# Reading side-chain replacements in a minibinder for a CheX-like domain

The target is a chemotaxis phosphatase CheX-like domain-containing protein from Actinomycetota.

Target sequence: MTTNPTEDDLKVIAEQVWSSYLDLDGSSPLVPVPAEKHQADVTASVSVTGAWRGHVLVSCSDAASKNVAAALLGIEFDDVAEEDVADALGELANIIGGNVKSLLPEPSALSLPHVHVEGTQGRYPHVTEVCHLDGTWMDESVTVTVLESTTDLAGASA

Starting minibinder: SLEARITKALFEAVFPEVRSIRRQVKQLEKAGRLTDDDKRRIDRFLGSYKALLHLYQNGKATIPTLGEMSEYIAYMQRFLDAR

The two are predicted to dock like this:
């Protein structure tokens, strides 16, 4: 269990997270196939440090981000504000990140989450993609991505 | 571990209660029923919950800490019901 997580690991994690937090009645599960339109309008991320270093990213369309906020916070879709989206996506990244961390070498620690609108922040120099899951939820795009830091390149580039 | 399974179950019991509080807060905000002092009190509560979530995801949440959050939840439910 010291190897990197796989796409199949992400499928299991996503199924558990959705059933526990986002799809409580089971009527709208996350489907582990790419949406017709792949959109990453908003990204929430957490960093992992310690024996393993990298990032876990949750990206989705704008509409999916509002669906996450409505479902996770228990509020009406029409009542969702931008701050609710940031709060909910940060919480979701923390939850998914914790499940991913459980598969990673110990000791390791999660950072607090960061939420970015696409094109403002969230570029990750000096990383290699480990795996990702492209999913569809309520006809909207949701993606989970695991990035590993390339420590020696970061130090050399400075 | 057994402790990890117990804390997971306890956190899963906490989550829907915080979710209910968040819904109630949104409804009170829409109704204009929250003062600035009320909002500061709510922010402190949500900050404590976020700190607990961070501890939990790092494997550091304890049974007493989850019990303290349950008591804080009960207080917040009474506080919001009085608004």
């Amino acid at each position: 269990m010291t190897t990197n997580p796989t796409e199949d690991d992400l499928k299991v994690i996503a199924e558990q997270v959705w059933s526990s937090y986002l799809d409580l009645d089971g009527s709208s599960p996350l489907v582990p196939v790419p949406a017709e339109k792949h959109q990453a309008d908003v990204t929430a991320s957490v960093s992992v440090t310690g024996a393993w270093r990298g990032h876990v990213l949750v990206s989705c369309s704008d509409a999916a981000s509002k669906n996450v906020a409505a479902a996770l916070l228990g509020i009406e879709f029409d009542d969702v504000a931008e701050e609710d989206v940031a709060d909910a996506l940060g919480e979701l990244a923390n939850i998914i990140g914790g499940n991913v961390k459980s598969l990673l070498p110990e000791p390791s620690a999660l950072s607090l989450p960061h939420v970015h609108v696409e094109g403002t922040q969230g570029r990750y120099p000096h990383v290699t993609e480990v795996c990702h899951l492209d999913g569809t939820w309520m006809d909207e795009s949701v993606t989970v991505t695991v990035l590993e830091s390339t420590t020696d390149l970061a130090g050399a580039s400075a | 571990s057994l402790e990890a399974r117990i804390t997971k179950a306890l956190f899963e019991a906490v989550f829907p209660e915080v979710r209910s509080i968040r819904r109630q807060v949104k409804q009170l905000e829409k109704a204009g029923r929250l003062t600035d002092d009320d909002k500061r009190r709510i922010d402190r509560f949500l900050g404590s919950y976020k700190a607990l979530l961070h501890l939990y995801q790092n494997g550091k949440a304890t049974i007493p800490t989850l019990g303290e959050m349950s008591e804080y939840i009960a207080y917040m439910q009474r506080f919001l019901d009085a608004r």

Every structure and binding outcome here is a computational prediction, untested by experiment.

## Variant 1: F15A

Q: What happens when Phe15, in the binder's first helix, becomes alanine?

A: F15A is predicted to bind much worse than its parent, the starting design. The phenyl ring lies against the target's Tyr21 and Leu72, whereas alanine keeps no lasting contact. Farther along the helix, the binder's Lys26 and Lys30 also stop resting against target Asp79. The ring probably anchors the helix on this hydrophobic patch.

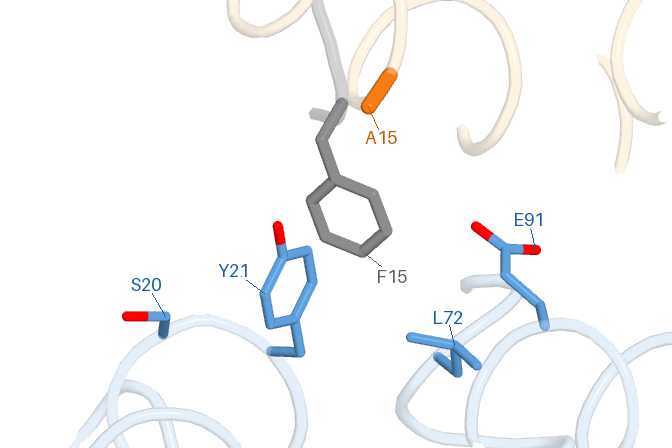
F15A near target Tyr21 and Leu72, with the old side chain in gray, the new one in orange and target residues in blue. These views use one predicted model apiece and draw its polar contacts as dashes; some don't hold up in repeat predictions, and the text doesn't count them.

## Variant 2: R22D

Q: How does R22D, a charge reversal in the first helix, fare?

A: Predicted affinity falls sharply. The binder's Arg22 leans on target Leu73 and forms salt bridges with target Asp87 and Glu91. With aspartate, the model finds no reliable binding pose. A short, negative side chain would lose that reach and probably repel the acidic partners.

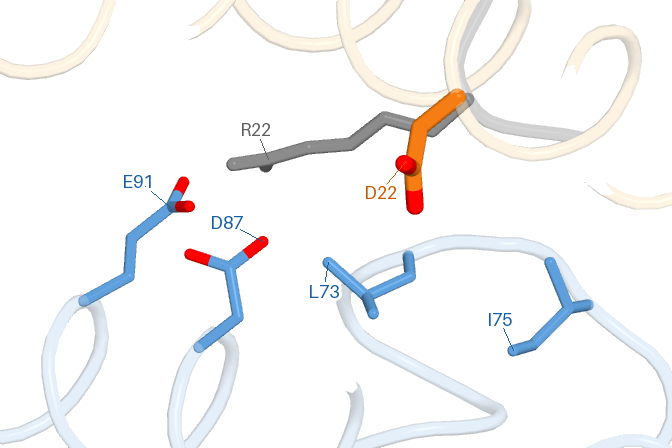
R22D, overlaid on the parent's pose, near target Leu73, Asp87 and Glu91.

## Variant 3: E12L/K39Y

Q: What comes of combining E12L in the first helix with K39Y in the second?

A: The modelled interface improves greatly, and this variant becomes the parent. The binder's Glu12 has no stable contact, but Leu12 settles against target Tyr21, joining the binder's Phe11 and Phe15 around that ring. Position 39 makes no lasting contact as lysine or tyrosine. A larger hydrophobic cluster is the likely explanation, although neither replacement is tested alone.

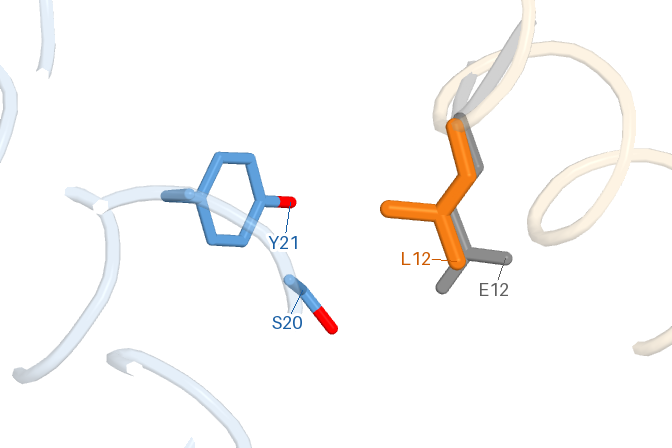
E12L beside target Ser20 and Tyr21.

## Variant 4: F15N/K50E

Q: What if the binder takes F15N along with K50E in its second helix?

A: The pair is predicted to bind far worse, with no dependable pose, and is dropped. Asparagine puts a small polar group where Phe15 covers target Tyr21 and Leu72. Glutamate puts a negative charge where Lys50 pairs with target Asp87. Either could be damaging, and their effects cannot be separated.

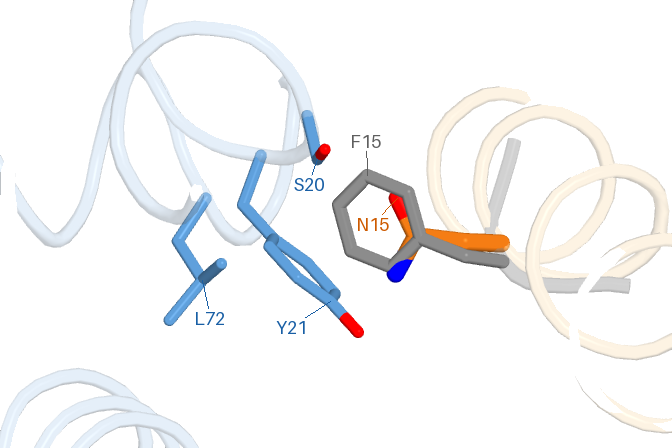
F15N near target Ser20, Tyr21 and Leu72.

## Variant 5: Q57S

Q: How does the second helix respond to Q57S?

A: Predicted affinity rises, and Ser57 joins Leu12 and Tyr39 in the new parent. The binder's Gln57 spreads across target Asn94, Ile95 and Gly98. Serine touches only Asn94, but hydrogen-bonds to its backbone, and the binder's Lys50 now nestles against target Asp87 as well. A small hydroxyl-bearing side chain may let the helix sit more snugly.

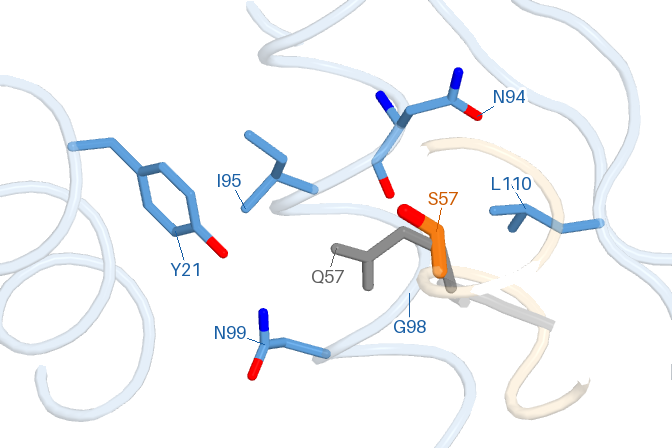
Q57S facing target Asn94, Ile95 and Gly98.

## Variant 6: Y49L

Q: What does Y49L do in the second helix?

A: The modelled interface deteriorates badly, so Tyr49 stays. In this parent the tyrosine only grazes target Glu91, as does leucine, so direct contacts do not explain the loss. Elsewhere, the binder's Lys50 and Leu53 lose their close fit against target Asp87 and Ile95, respectively. The ring may help position its neighbors.

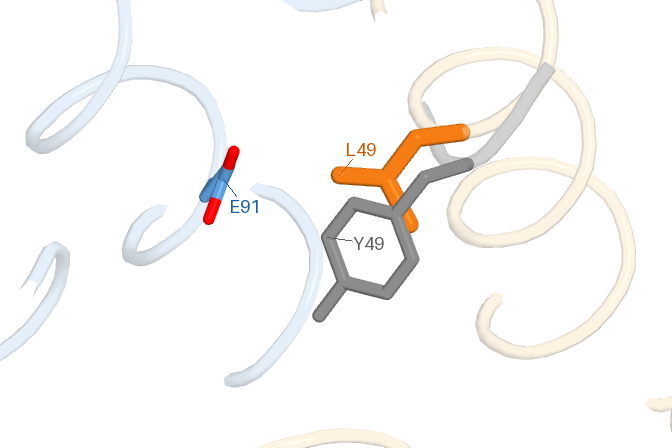
Y49L near target Glu91.

## Variant 7: L12Y/N58F

Q: What follows when L12Y and N58F add an aromatic ring to each of these helices?

A: Predicted affinity drops steeply, and neither is kept. The binder's Leu12 touches target Tyr21, while Tyr12 meets target Ser20 instead. The binder's Asn58 rests against target Leu110, hydrogen-bonds to its backbone, and has a backbone-mediated hydrogen bond with target Lys101. Phe58 touches both residues without those bonds. Lost hydrophobic clustering, lost polar anchoring, or both could be responsible.

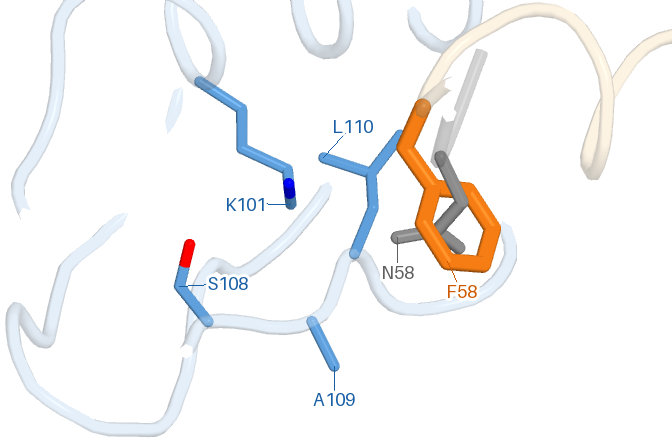
N58F beside target Lys101 and Leu110.

## Variant 8: R19F/Y56L

Q: Where does R19F in the first helix, with Y56L in the second, leave the design?

A: It is predicted to bind much worse, with no trustworthy pose, so the parent stands. The binder's Arg19 stretches along target Leu24, Leu72, Leu73 and Gly74 and hydrogen-bonds to the backbone of target Ala71. Phenylalanine's side chain cannot make that bond. The binder's Tyr56 only brushes target Tyr21, but such light contact does not rule out a role for Y56L.

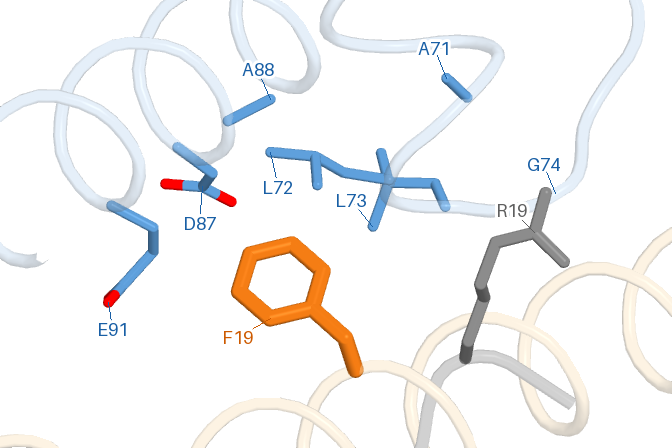
R19F near target Ala71, Leu72, Leu73 and Gly74.

## Variant 9: R22G

Q: What is the effect of R22G, which removes the side chain altogether?

A: The modelled interface deteriorates severely, and no convincing pose emerges. The parent's Arg22 touches target Leu73 and forms a salt bridge with target Glu91. Glycine offers neither interaction and tends to destabilize helices. Repulsion, as proposed for aspartate, is therefore probably not the whole story at this position.

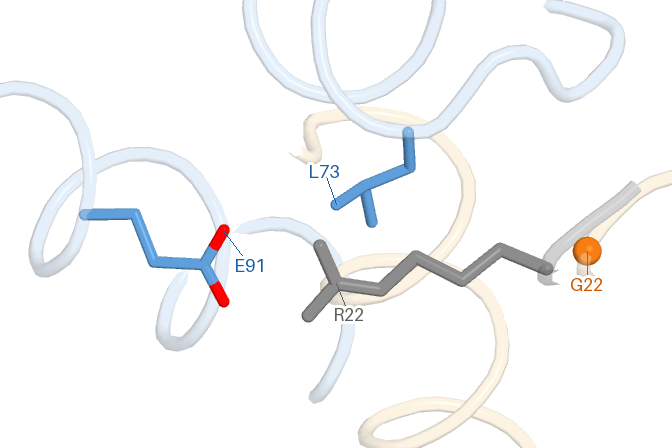
R22G, overlaid on the parent's pose, near target Leu73 and Glu91.

## Variant 10: R19F/L53E

Q: And if R19F is paired with L53E in the second helix?

A: Predicted affinity falls a long way, and the pose is again uncertain. Besides removing the binder's Arg19, this variant changes Leu53, which lies against target Glu91, Asn94 and Ile95. Glutamate there would plausibly repel Glu91 and suit Ile95 poorly. Both R19F variants cast suspicion on that replacement, but neither isolates it.

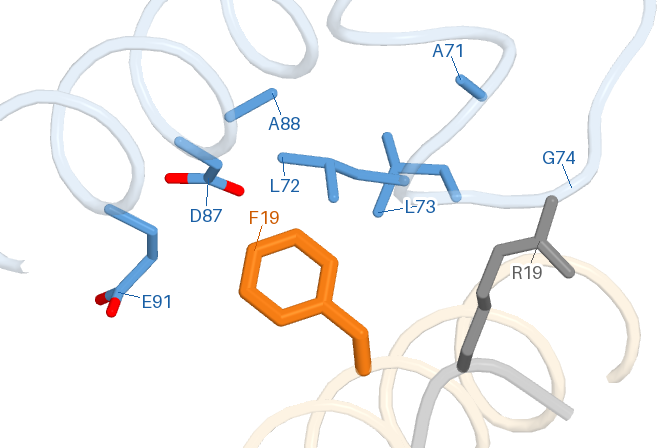
R19F among target Ala71, Leu72, Leu73 and Gly74.

## Variant 11: R23I/N58T

Q: How do the branched side chains of R23I and N58T work out?

A: This variant is predicted to bind far worse and is set aside. In the first helix, Arg23 hydrogen-bonds to the backbone of target Gly74 and forms a salt bridge with target Glu76; isoleucine merely touches Gly74. Thr58 stays against target Leu110 but lacks the asparagine's hydrogen bonds. The binder's Lys26 also loses its hold on target Asp79. Lost polar interactions at either site may account for the result.

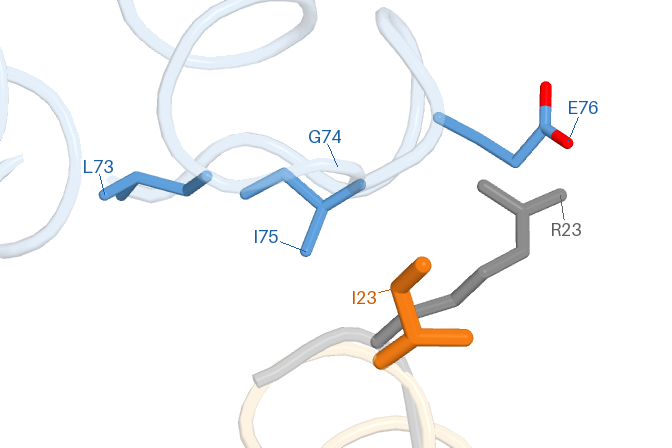
R23I beside target Gly74 and Glu76.

## Variant 12: F11I

Q: What does F11I, trading a ring for a branched chain in the first helix, do?

A: Predicted affinity falls, though less drastically than in the other losses so far, and Phe11 stays. Its ring rests on target Tyr21, which isoleucine scarcely reaches. The binder's Lys50 also loses its close fit against target Asp87. Shape and reach appear to matter here beyond hydrophobicity alone.

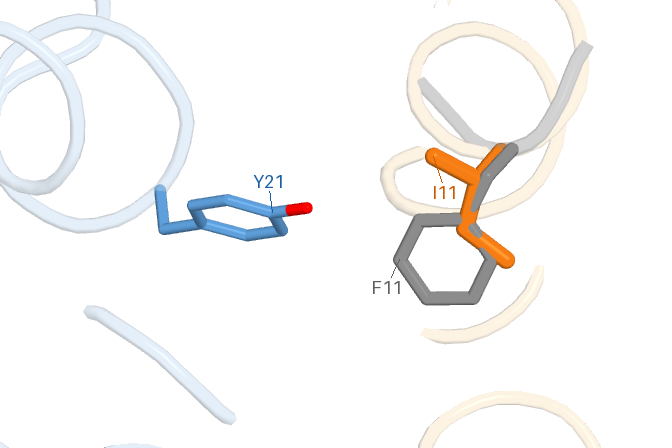
F11I next to target Tyr21.

## Variant 13: R22K

Q: What about R22K, which keeps the positive charge?

A: The modelled interface deteriorates sharply. Lys22 still touches target Leu73 and pairs with target Glu91, even adding a salt bridge to target Asp87, so its own contacts do not explain the outcome. However, the binder's Lys50 and Leu53 no longer sit against target Asp87 and Ile95. Taken with aspartate and glycine, this suggests that arginine's particular length and flat guanidinium group matter. Arg22 stays.

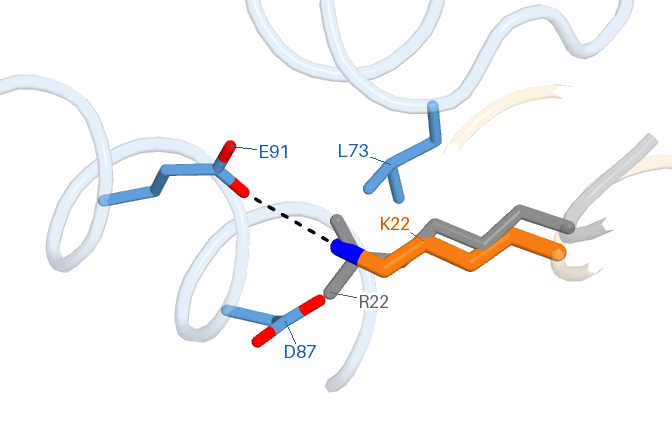
R22K near target Leu73, Asp87 and Glu91.

## Variant 14: F15Y/S57Q

Q: What happens when F15Y adds a hydroxyl and S57Q restores the original glutamine?

A: The combination is predicted to bind much worse and is not kept. The binder's Tyr15 retains contact with target Tyr21 and Leu72 and hydrogen-bonds to their backbones. Gln57 again spans target Asn94, Ile95 and Gly98, without serine's hydrogen bond. The binder's Arg22 gains a salt bridge to target Asp87, but its Lys50, Leu53 and Asn58 each lose interactions. Variant 5 suggests that glutamine explains part of the drop; the added hydroxyl may also shift the fit.

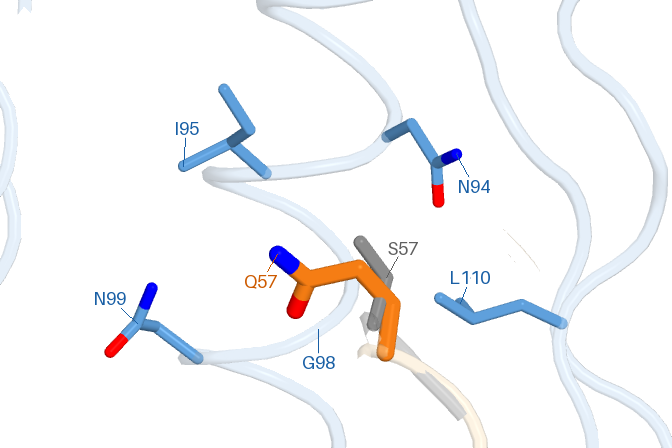
S57Q facing target Asn94, Ile95 and Gly98.

## Variant 15: F15Y/S57E

Q: How does F15Y fare alongside S57E?

A: Predicted affinity falls far below the parent's. The binder's Tyr15 makes the same backbone hydrogen bonds as before. Glu57 covers target Asn94, Ile95 and Gly98 but lacks serine's bond, and the binder's Asn58 loses its link to target Lys101. Bulk or charge at position 57 may hurt, though the share due to F15Y remains unknown.

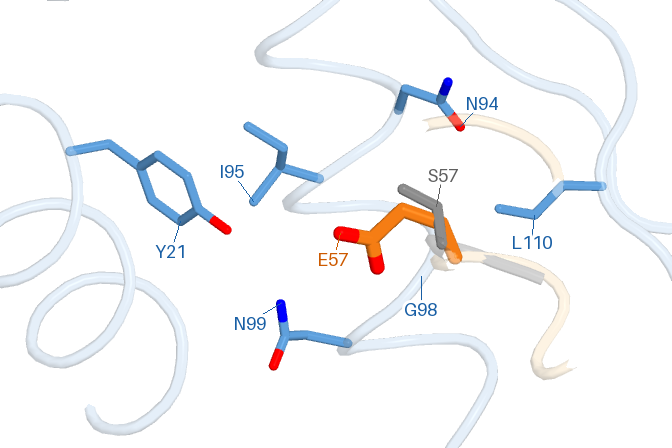
S57E facing target Asn94, Ile95 and Gly98.

## The final design and what the target wants

The best design is variant 5, carrying E12L/K39Y/Q57S. It has a confidently modelled interface and is predicted to bind much better than the starting design.

Final sequence: SLEARITKALFLAVFPEVRSIRRQVKQLEKAGRLTDDDYRRIDRFLGSYKALLHLYSNGKATIPTLGEMSEYIAYMQRFLDAR

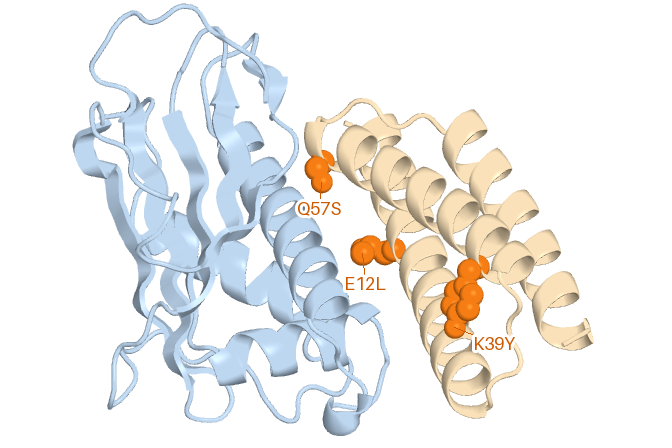
The final complex, with the target in pale blue, the binder in pale orange and the side chains that differ from the start as orange spheres.

On the binder's first helix, the predictions favor a hydrophobic cluster of Phe11, Leu12 and Phe15 around target Tyr21, with Phe15 also reaching target Leu72. Long, positive side chains follow. Arg22 pairs with target Glu91, and even lysine substitutes poorly. Arg19 and Arg23 bond to the target backbone at Ala71 and Gly74, though both are replaced only in pairs. Lys26 and Lys30, never replaced, meet target Asp84 and Asp79.

On the second helix, the predictions favor keeping Tyr49 despite its slight contact, and small Ser57 against the backbone of target Asn94. The favored design also has Lys50 at target Asp87, hydrophobic Leu53 at target Ile95, and His54 and Asn58 bonding to the backbone of target Leu110, although none is tested alone.

The predictions argue against shrinking the aromatic anchors, placing acidic side chains opposite target Asp87 and Glu91, and trading backbone hydrogen bonds for hydrophobic bulk. Added contacts are no guarantee either, since variants that gain a local bond while loosening their fit elsewhere can be predicted to bind much worse.